# A nanobody against a Plasticicumulans VapC toxin

A glutamate on one of the target's helices stood out at this site, its acidic side chain surrounded by aromatic and hydroxyl groups from the binder. The target was a VapC family toxin from a type II toxin-antitoxin system of Plasticicumulans sp., and the binder was a 112-residue nanobody.

Target sequence: MIVVDAGALAAVLFLEAGYEPTLARIGEAPLCAPTLLPYELTNIRIVKERRQPSLAAALALQFDAFLRLDIDYVTPFQPEVAALARRYAVTAYDAAYLWLALTRSLPLVTIDSRLHTAWQQATAPHPS

Starting design: EVQLVESGGGLVQAGGSLRLSCVASGITVRDDTLAWYRQPPGNERDWVATISPDEIGYADSVKGRFTVSRDNAKNTLYLQMNSLEPEDTATYYCWDVDDVIWGQGTLVTVSS

All structures and changes in binding described here were computed, not measured. Numbering is sequential along each chain and follows no antibody scheme.

In the starting model that glutamate, E80, took hydrogen bonds from the binder's Y37 and T50 and lay against its W95 and V97. On one side, the binder's W47 and CDR2 met the target's F77 and P79. On the other, CDR3 reached the target's R87, Y88, L102 and H126. Each mutant was made from, and compared with, the best design so far, called the working design.

## T50Y and D99E

The first mutant paired T50Y with D99E, and predicted binding worsened sharply. In CDR2, T50 had rested against the target's F77 and hydrogen-bonded to E80, while D99 in CDR3 only grazed H126. The mutant could not be placed reliably on the target. Tyrosine may have been too large for the threonine's space, but the two mutations were not separated, and neither was kept.

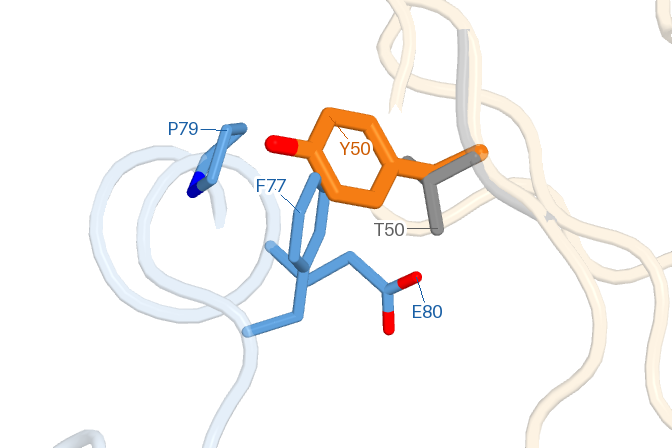
T50Y overlaid on the earlier pose, with the old side chain gray, the new one orange and the target's F77, P79 and E80 blue. Dashes in these pictures mark polar contacts in a single prediction; some don't hold up in repeat predictions, and the text doesn't count them.

## G57W

G57W was evaluated for its effect on binding, and the prediction was strongly unfavorable. G57 in CDR2 had made only glancing contact with the target's F77. With tryptophan there, no trustworthy complex emerged, so contacts could not explain the loss. The starting design stayed in place.

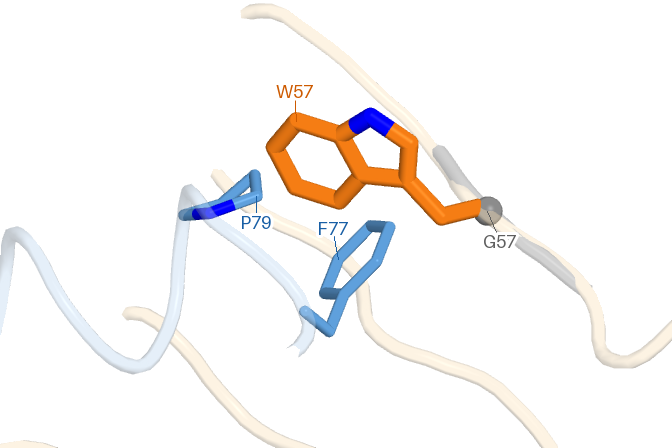
G57W laid onto the earlier pose, beside the target's F77 and P79.

## T50N and G57S

The computed verdict on T50N with G57S was much weaker binding. Both binder positions had faced the target's F77, T50 closely and G57 marginally, and the mutant's placement was uncertain. Asparagine can form hydrogen bonds but lacks threonine's methyl group, so it may have fitted poorly between F77 and E80. The serine could also have contributed, and both were dropped.

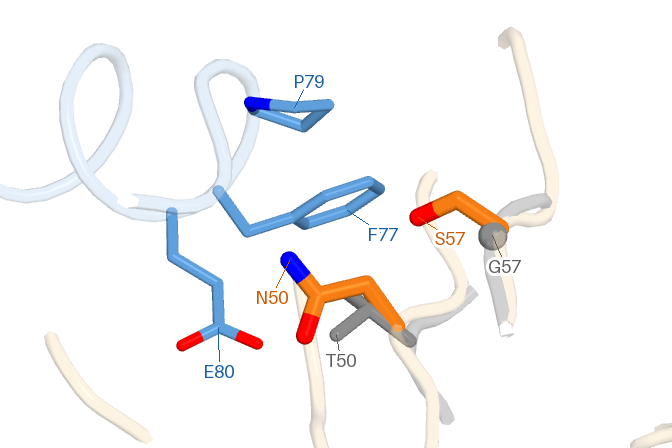
T50N and G57S superimposed on the earlier pose, with the target's F77, P79 and E80.

## T33Y and S52T

Predicted affinity after T33Y and S52T stood far below that of the working design. T33 in CDR1 had brushed the target's P79, E80 and A83, whereas S52 in CDR2 had no lasting contact. No dependable pose was found. A rigid ring at position 33 may have crowded the target helix, and the pair was set aside.

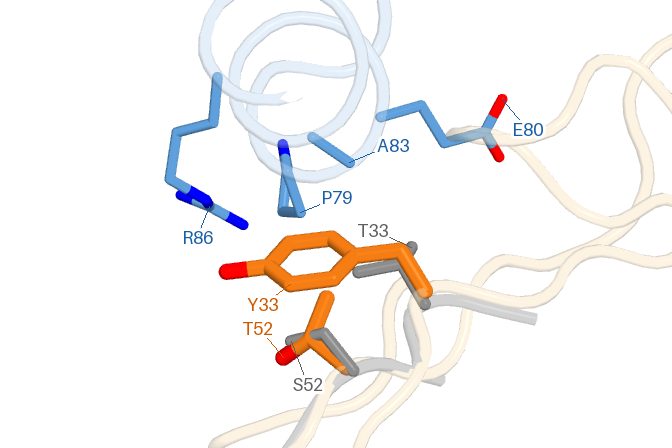
T33Y and S52T overlaid on the earlier pose, near the target's P79, E80, A83 and R86.

## A35G and D98F

For A35G with D98F, the modelled consequence was a large loss of binding. A35 in CDR1 had lain just within reach of the target's E80, and D98 in CDR3 had made a backbone hydrogen bond to R87. The mutant had no well-defined binding mode. Losing an acid near that arginine, or loosening the fold with glycine, might each have cost something. Neither was retained.

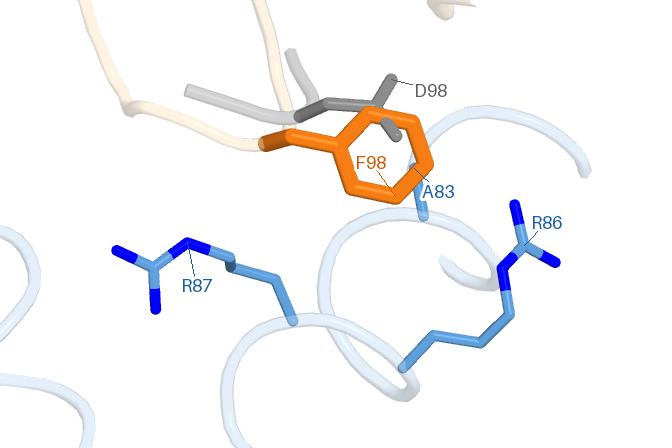
D98F laid onto the earlier pose, facing the target's A83, R86 and R87.

## T33M and G57W

T33M and G57W were evaluated together, and the predicted effect on binding was strongly favorable. Where threonine and glycine had hardly reached the target, M33 now packed against P79 and E80, and W57 against F77 and P79. The binder's E44 also gained contact with the target's R104, while its E55 left P79 and its V97 left A83 and L84.

Because G57W alone had fared badly, the tryptophan evidently needed the methionine, although T33M was never tested by itself. A flexible sulfur-containing chain and a broad ring plausibly covered the nonpolar surface around P79 together. This mutant became the working design.

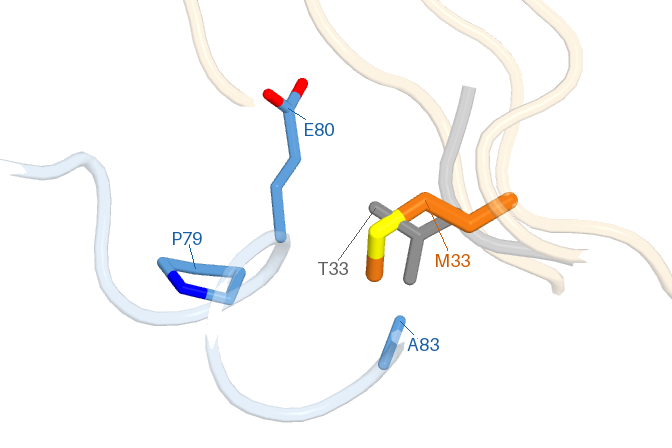
T33M beside the target's P79, E80 and A83.

## T50L and I101V

For T50L with I101V, the verdict was a steep fall in predicted binding. The mutant could not be positioned with confidence. Leucine has no hydroxyl to replace the bond from T50 to the target's E80, and valine shortens the CDR3 side chain that had leaned on H126. Either could have mattered, and both were discarded.

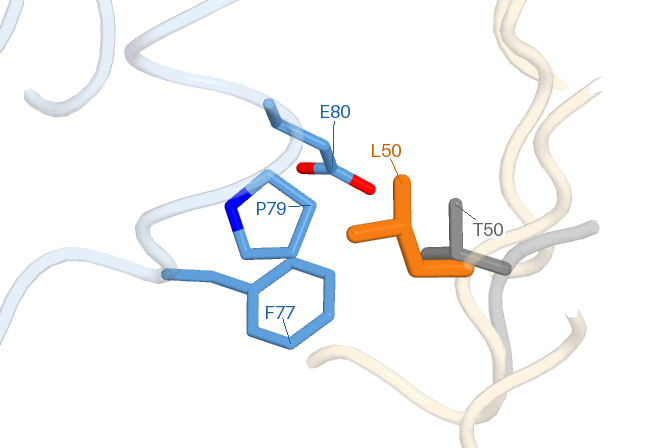
T50L superimposed on the earlier pose, among the target's F77, P79 and E80.

## V97A

Computed affinity after V97A lay far below that of the working design. V97 in CDR3 had packed against the target's E80, but alanine only skimmed E80, A83 and L84. The binder's W95 also lost contact with L102. Valine's branches probably filled space against the helix and supported the neighboring packing, and V97 was retained.

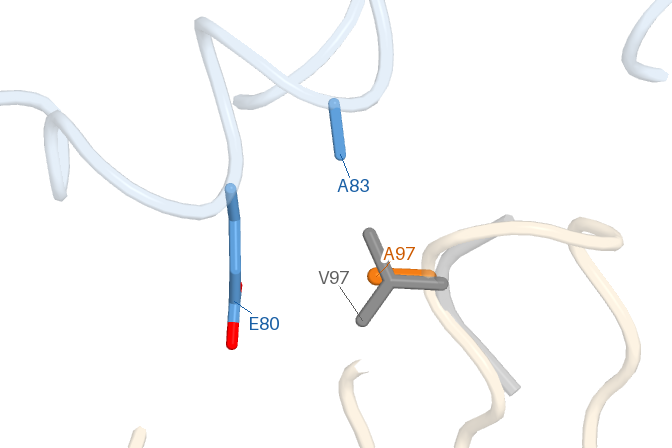
V97A next to the target's E80 and A83.

## V97R

With V97R, predicted binding worsened greatly. Valine's contact with the target's E80 gave way to a model with no reliable pose. Although arginine can pair with glutamate, E80 already had hydrogen-bond partners, and a long charged chain probably had too little room. The working design was unchanged.

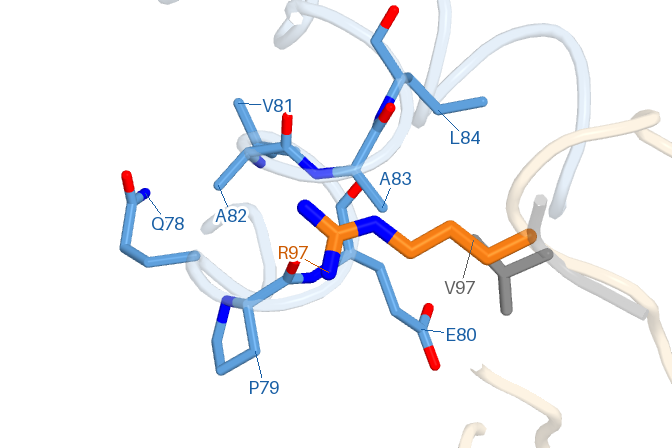
V97R overlaid on the earlier pose, along the target's Q78 to L84.

## V100F

V100F was assessed for its effect on binding, and the computed call was strongly unfavorable. V100 in CDR3 had nestled against the target's Y88 and L102, whereas the mutant yielded no convincing complex. That patch suits nonpolar groups, but a phenyl ring was probably too bulky. Valine stayed.

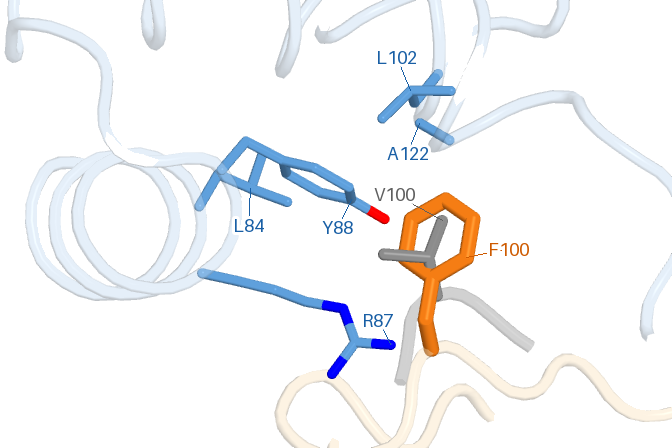
V100F with the target's L84, R87, Y88, L102 and A122.

## S52T and D99N

The verdict on S52T with D99N was improved predicted binding. Binder position 52 made no persistent target contact before or after. In the working design D99 had formed a backbone hydrogen bond to the target's H126, while N99 merely brushed R87 and H126. These contacts did not explain the gain, and neither mutation could be credited alone. Both were carried forward.

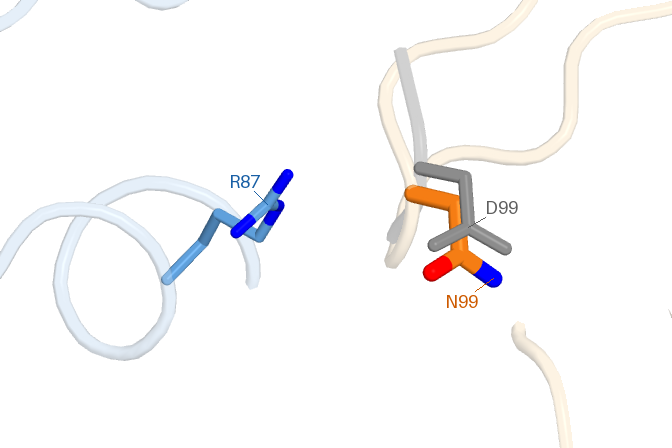
D99N near the target's R87.

## I101F

Modelled affinity after I101F fell far short of the working design's. I101 had rested on H126 in the target's C-terminal tail, and the mutant found no secure placement. Phenylalanine can stack with histidine, but here its ring may not have fitted where the branched chain had. The mutation was dropped.

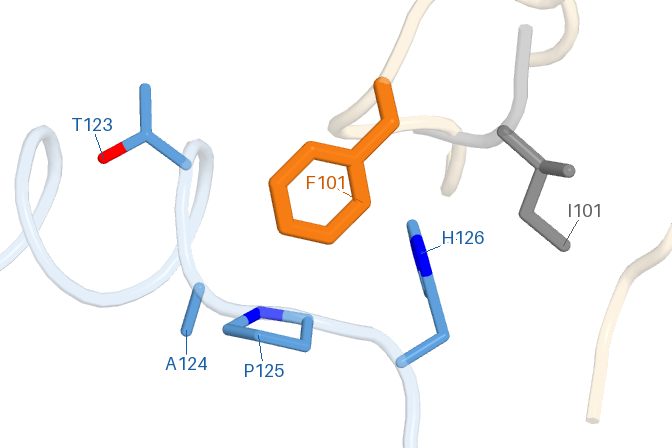
I101F laid onto the earlier pose, beside the target's T123, A124, P125 and H126.

## D98E

The predicted consequence of D98E was better binding. The binder's E98 kept the backbone hydrogen bond to the target's R87 and added packing against A83, and the neighboring V97 regained contact with L84. The extra methylene apparently let the side chain reach the helix while keeping a negative charge near the arginine. D98E joined the working design.

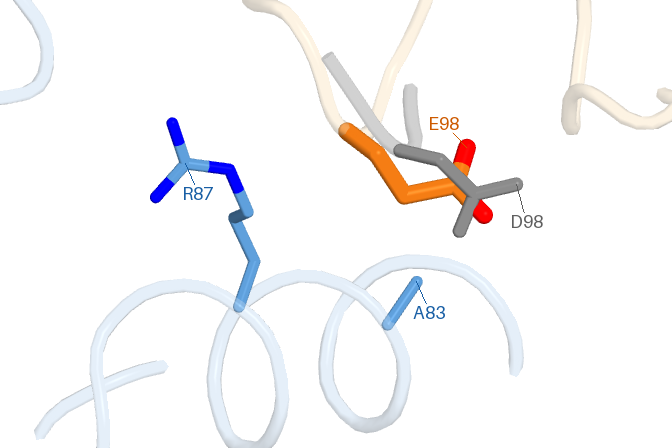
D98E with the target's A83 and R87.

## A35G and V100L

A35G and V100L were evaluated as a pair, and the binding prediction was strongly unfavorable. G35 lost alanine's slight contact with the target's E80. L100 still met Y88 and A122, as valine had, but exchanged L102 for R87. The binder's T50 lost both its hydrogen bond and its packing with E80, and its M33 left A83.

New polar contacts did appear: the binder's R45 bonded to the backbone of T103, its D46 formed a salt bridge with R104, and its W95 bonded to E80. They seemingly could not offset the disturbed center, and neither mutation was kept.

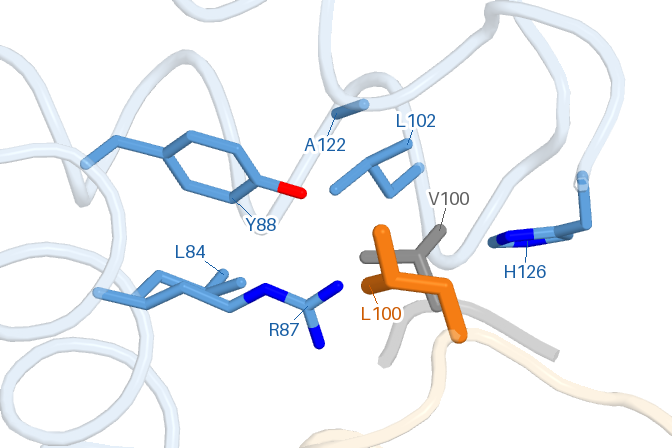
V100L among the target's L84, R87, Y88, L102, A122 and H126.

## W95F and E98D

The computed verdict on W95F with E98D was much poorer binding. W95 in CDR3 had spanned the target's E80, L102 and T103, but the smaller F95 only grazed E80 and T103. D98 lost glutamate's packing against A83 and the backbone bond to R87. Packing also lapsed between the binder's M33, T50 and V97 and the target's A83, E80 and L84, respectively. E98D undid an earlier gain, and the smaller ring probably added to the damage. Both were rejected.

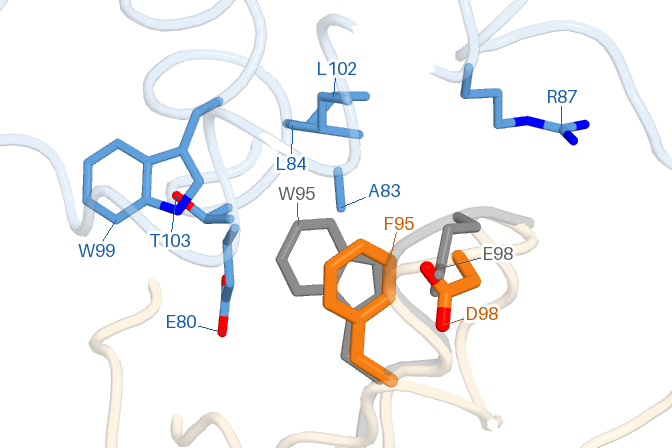
W95F and E98D with the target's E80, A83, L84, R87, W99, L102 and T103.

## V97I

Expected affinity after V97I stood far below that of the working design. Isoleucine met the target's E80 and L84 as valine had, although the binder's E98 lost its contact with A83. The added carbon may have nudged the loop, but the contacts hardly accounted for so large a drop. Valine was kept.

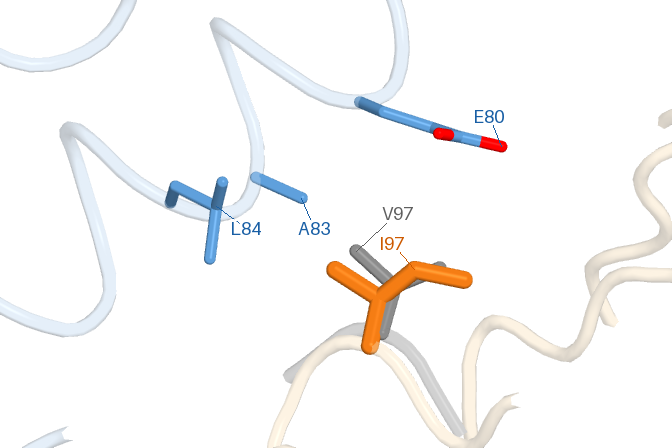
V97I against the target's E80, A83 and L84.

## N99P

With N99P, modelled binding worsened severely. N99 had scarcely reached the target's H126, whereas proline packed against it and made a backbone hydrogen bond to it. The added contacts did not explain the result, though proline's constrained backbone may have strained CDR3. N99 remained.

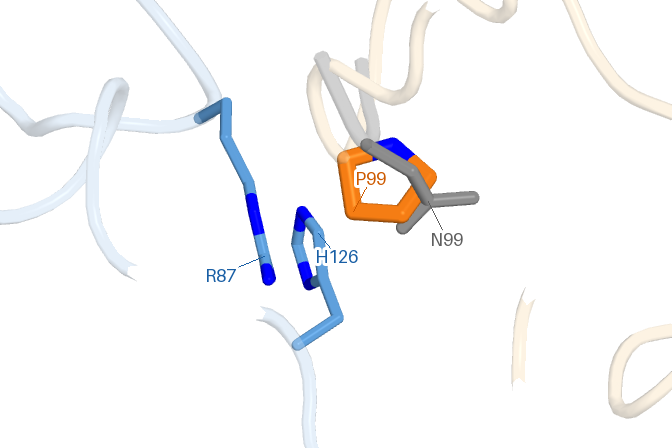
N99P beside the target's R87 and H126.

## E98H and I101F

E98H and I101F were assessed together, and the predicted effect on binding was strongly unfavorable. E98 had engaged the target's A83 and R87, and I101 its H126, but the mutant gave no credible pose. I101F had already done badly alone, so histidine's share was unknown. Neither was adopted.

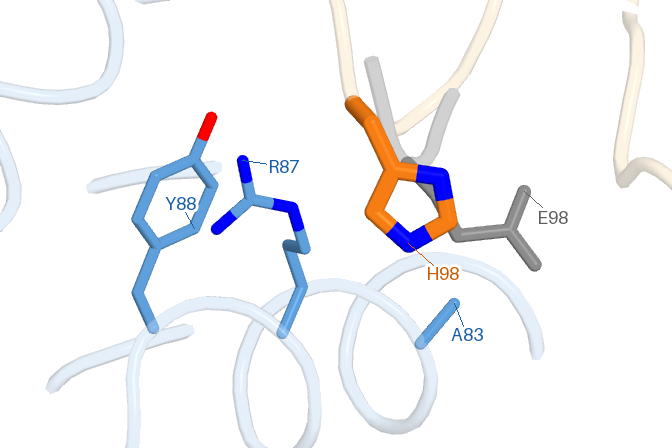
E98H superimposed on the earlier pose, near the target's A83, R87 and Y88.

## The design with T33M, S52T, G57W, D98E and D99N

The best design overall was the working design reached with D98E. It was predicted to bind far better than the start, and its interface was modelled with confidence.

Final design: EVQLVESGGGLVQAGGSLRLSCVASGITVRDDMLAWYRQPPGNERDWVATITPDEIWYADSVKGRFTVSRDNAKNTLYLQMNSLEPEDTATYYCWDVENVIWGQGTLVTVSS

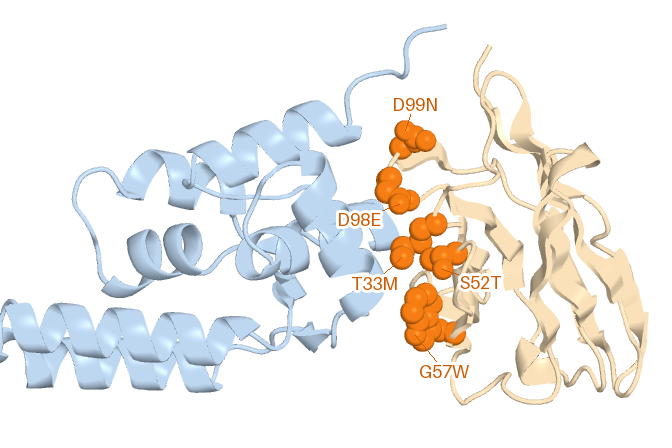
The whole final complex, with the target pale blue, the binder pale orange and the side chains that differ from the start as orange spheres.

## What this target wants from a binder

The predictions favored a snug enclosure for the target's E80, with hydroxyls from the binder's Y37 and T50 and packing from its W95 and V97. They favored nonpolar cover over the target's F77 and P79, supplied by the binder's W47 and by M33 and W57 in combination. In CDR3 they favored glutamate at 98 beside the target's A83 and R87, valine at 100 against Y88, L102 and A122, and isoleucine at 101 on H126. The binder's T52 and N99 were favored as a pair, for no evident structural reason.

The predictions disfavored W57 without M33, alanine, isoleucine or arginine at 97, phenylalanine at 100 or 101, and proline at 99. Every mutant that replaced the binder's A35, T50 or W95 also did badly, though each carried a second mutation. Close fit around the target's E80 appeared to matter more than extra contacts at the rim.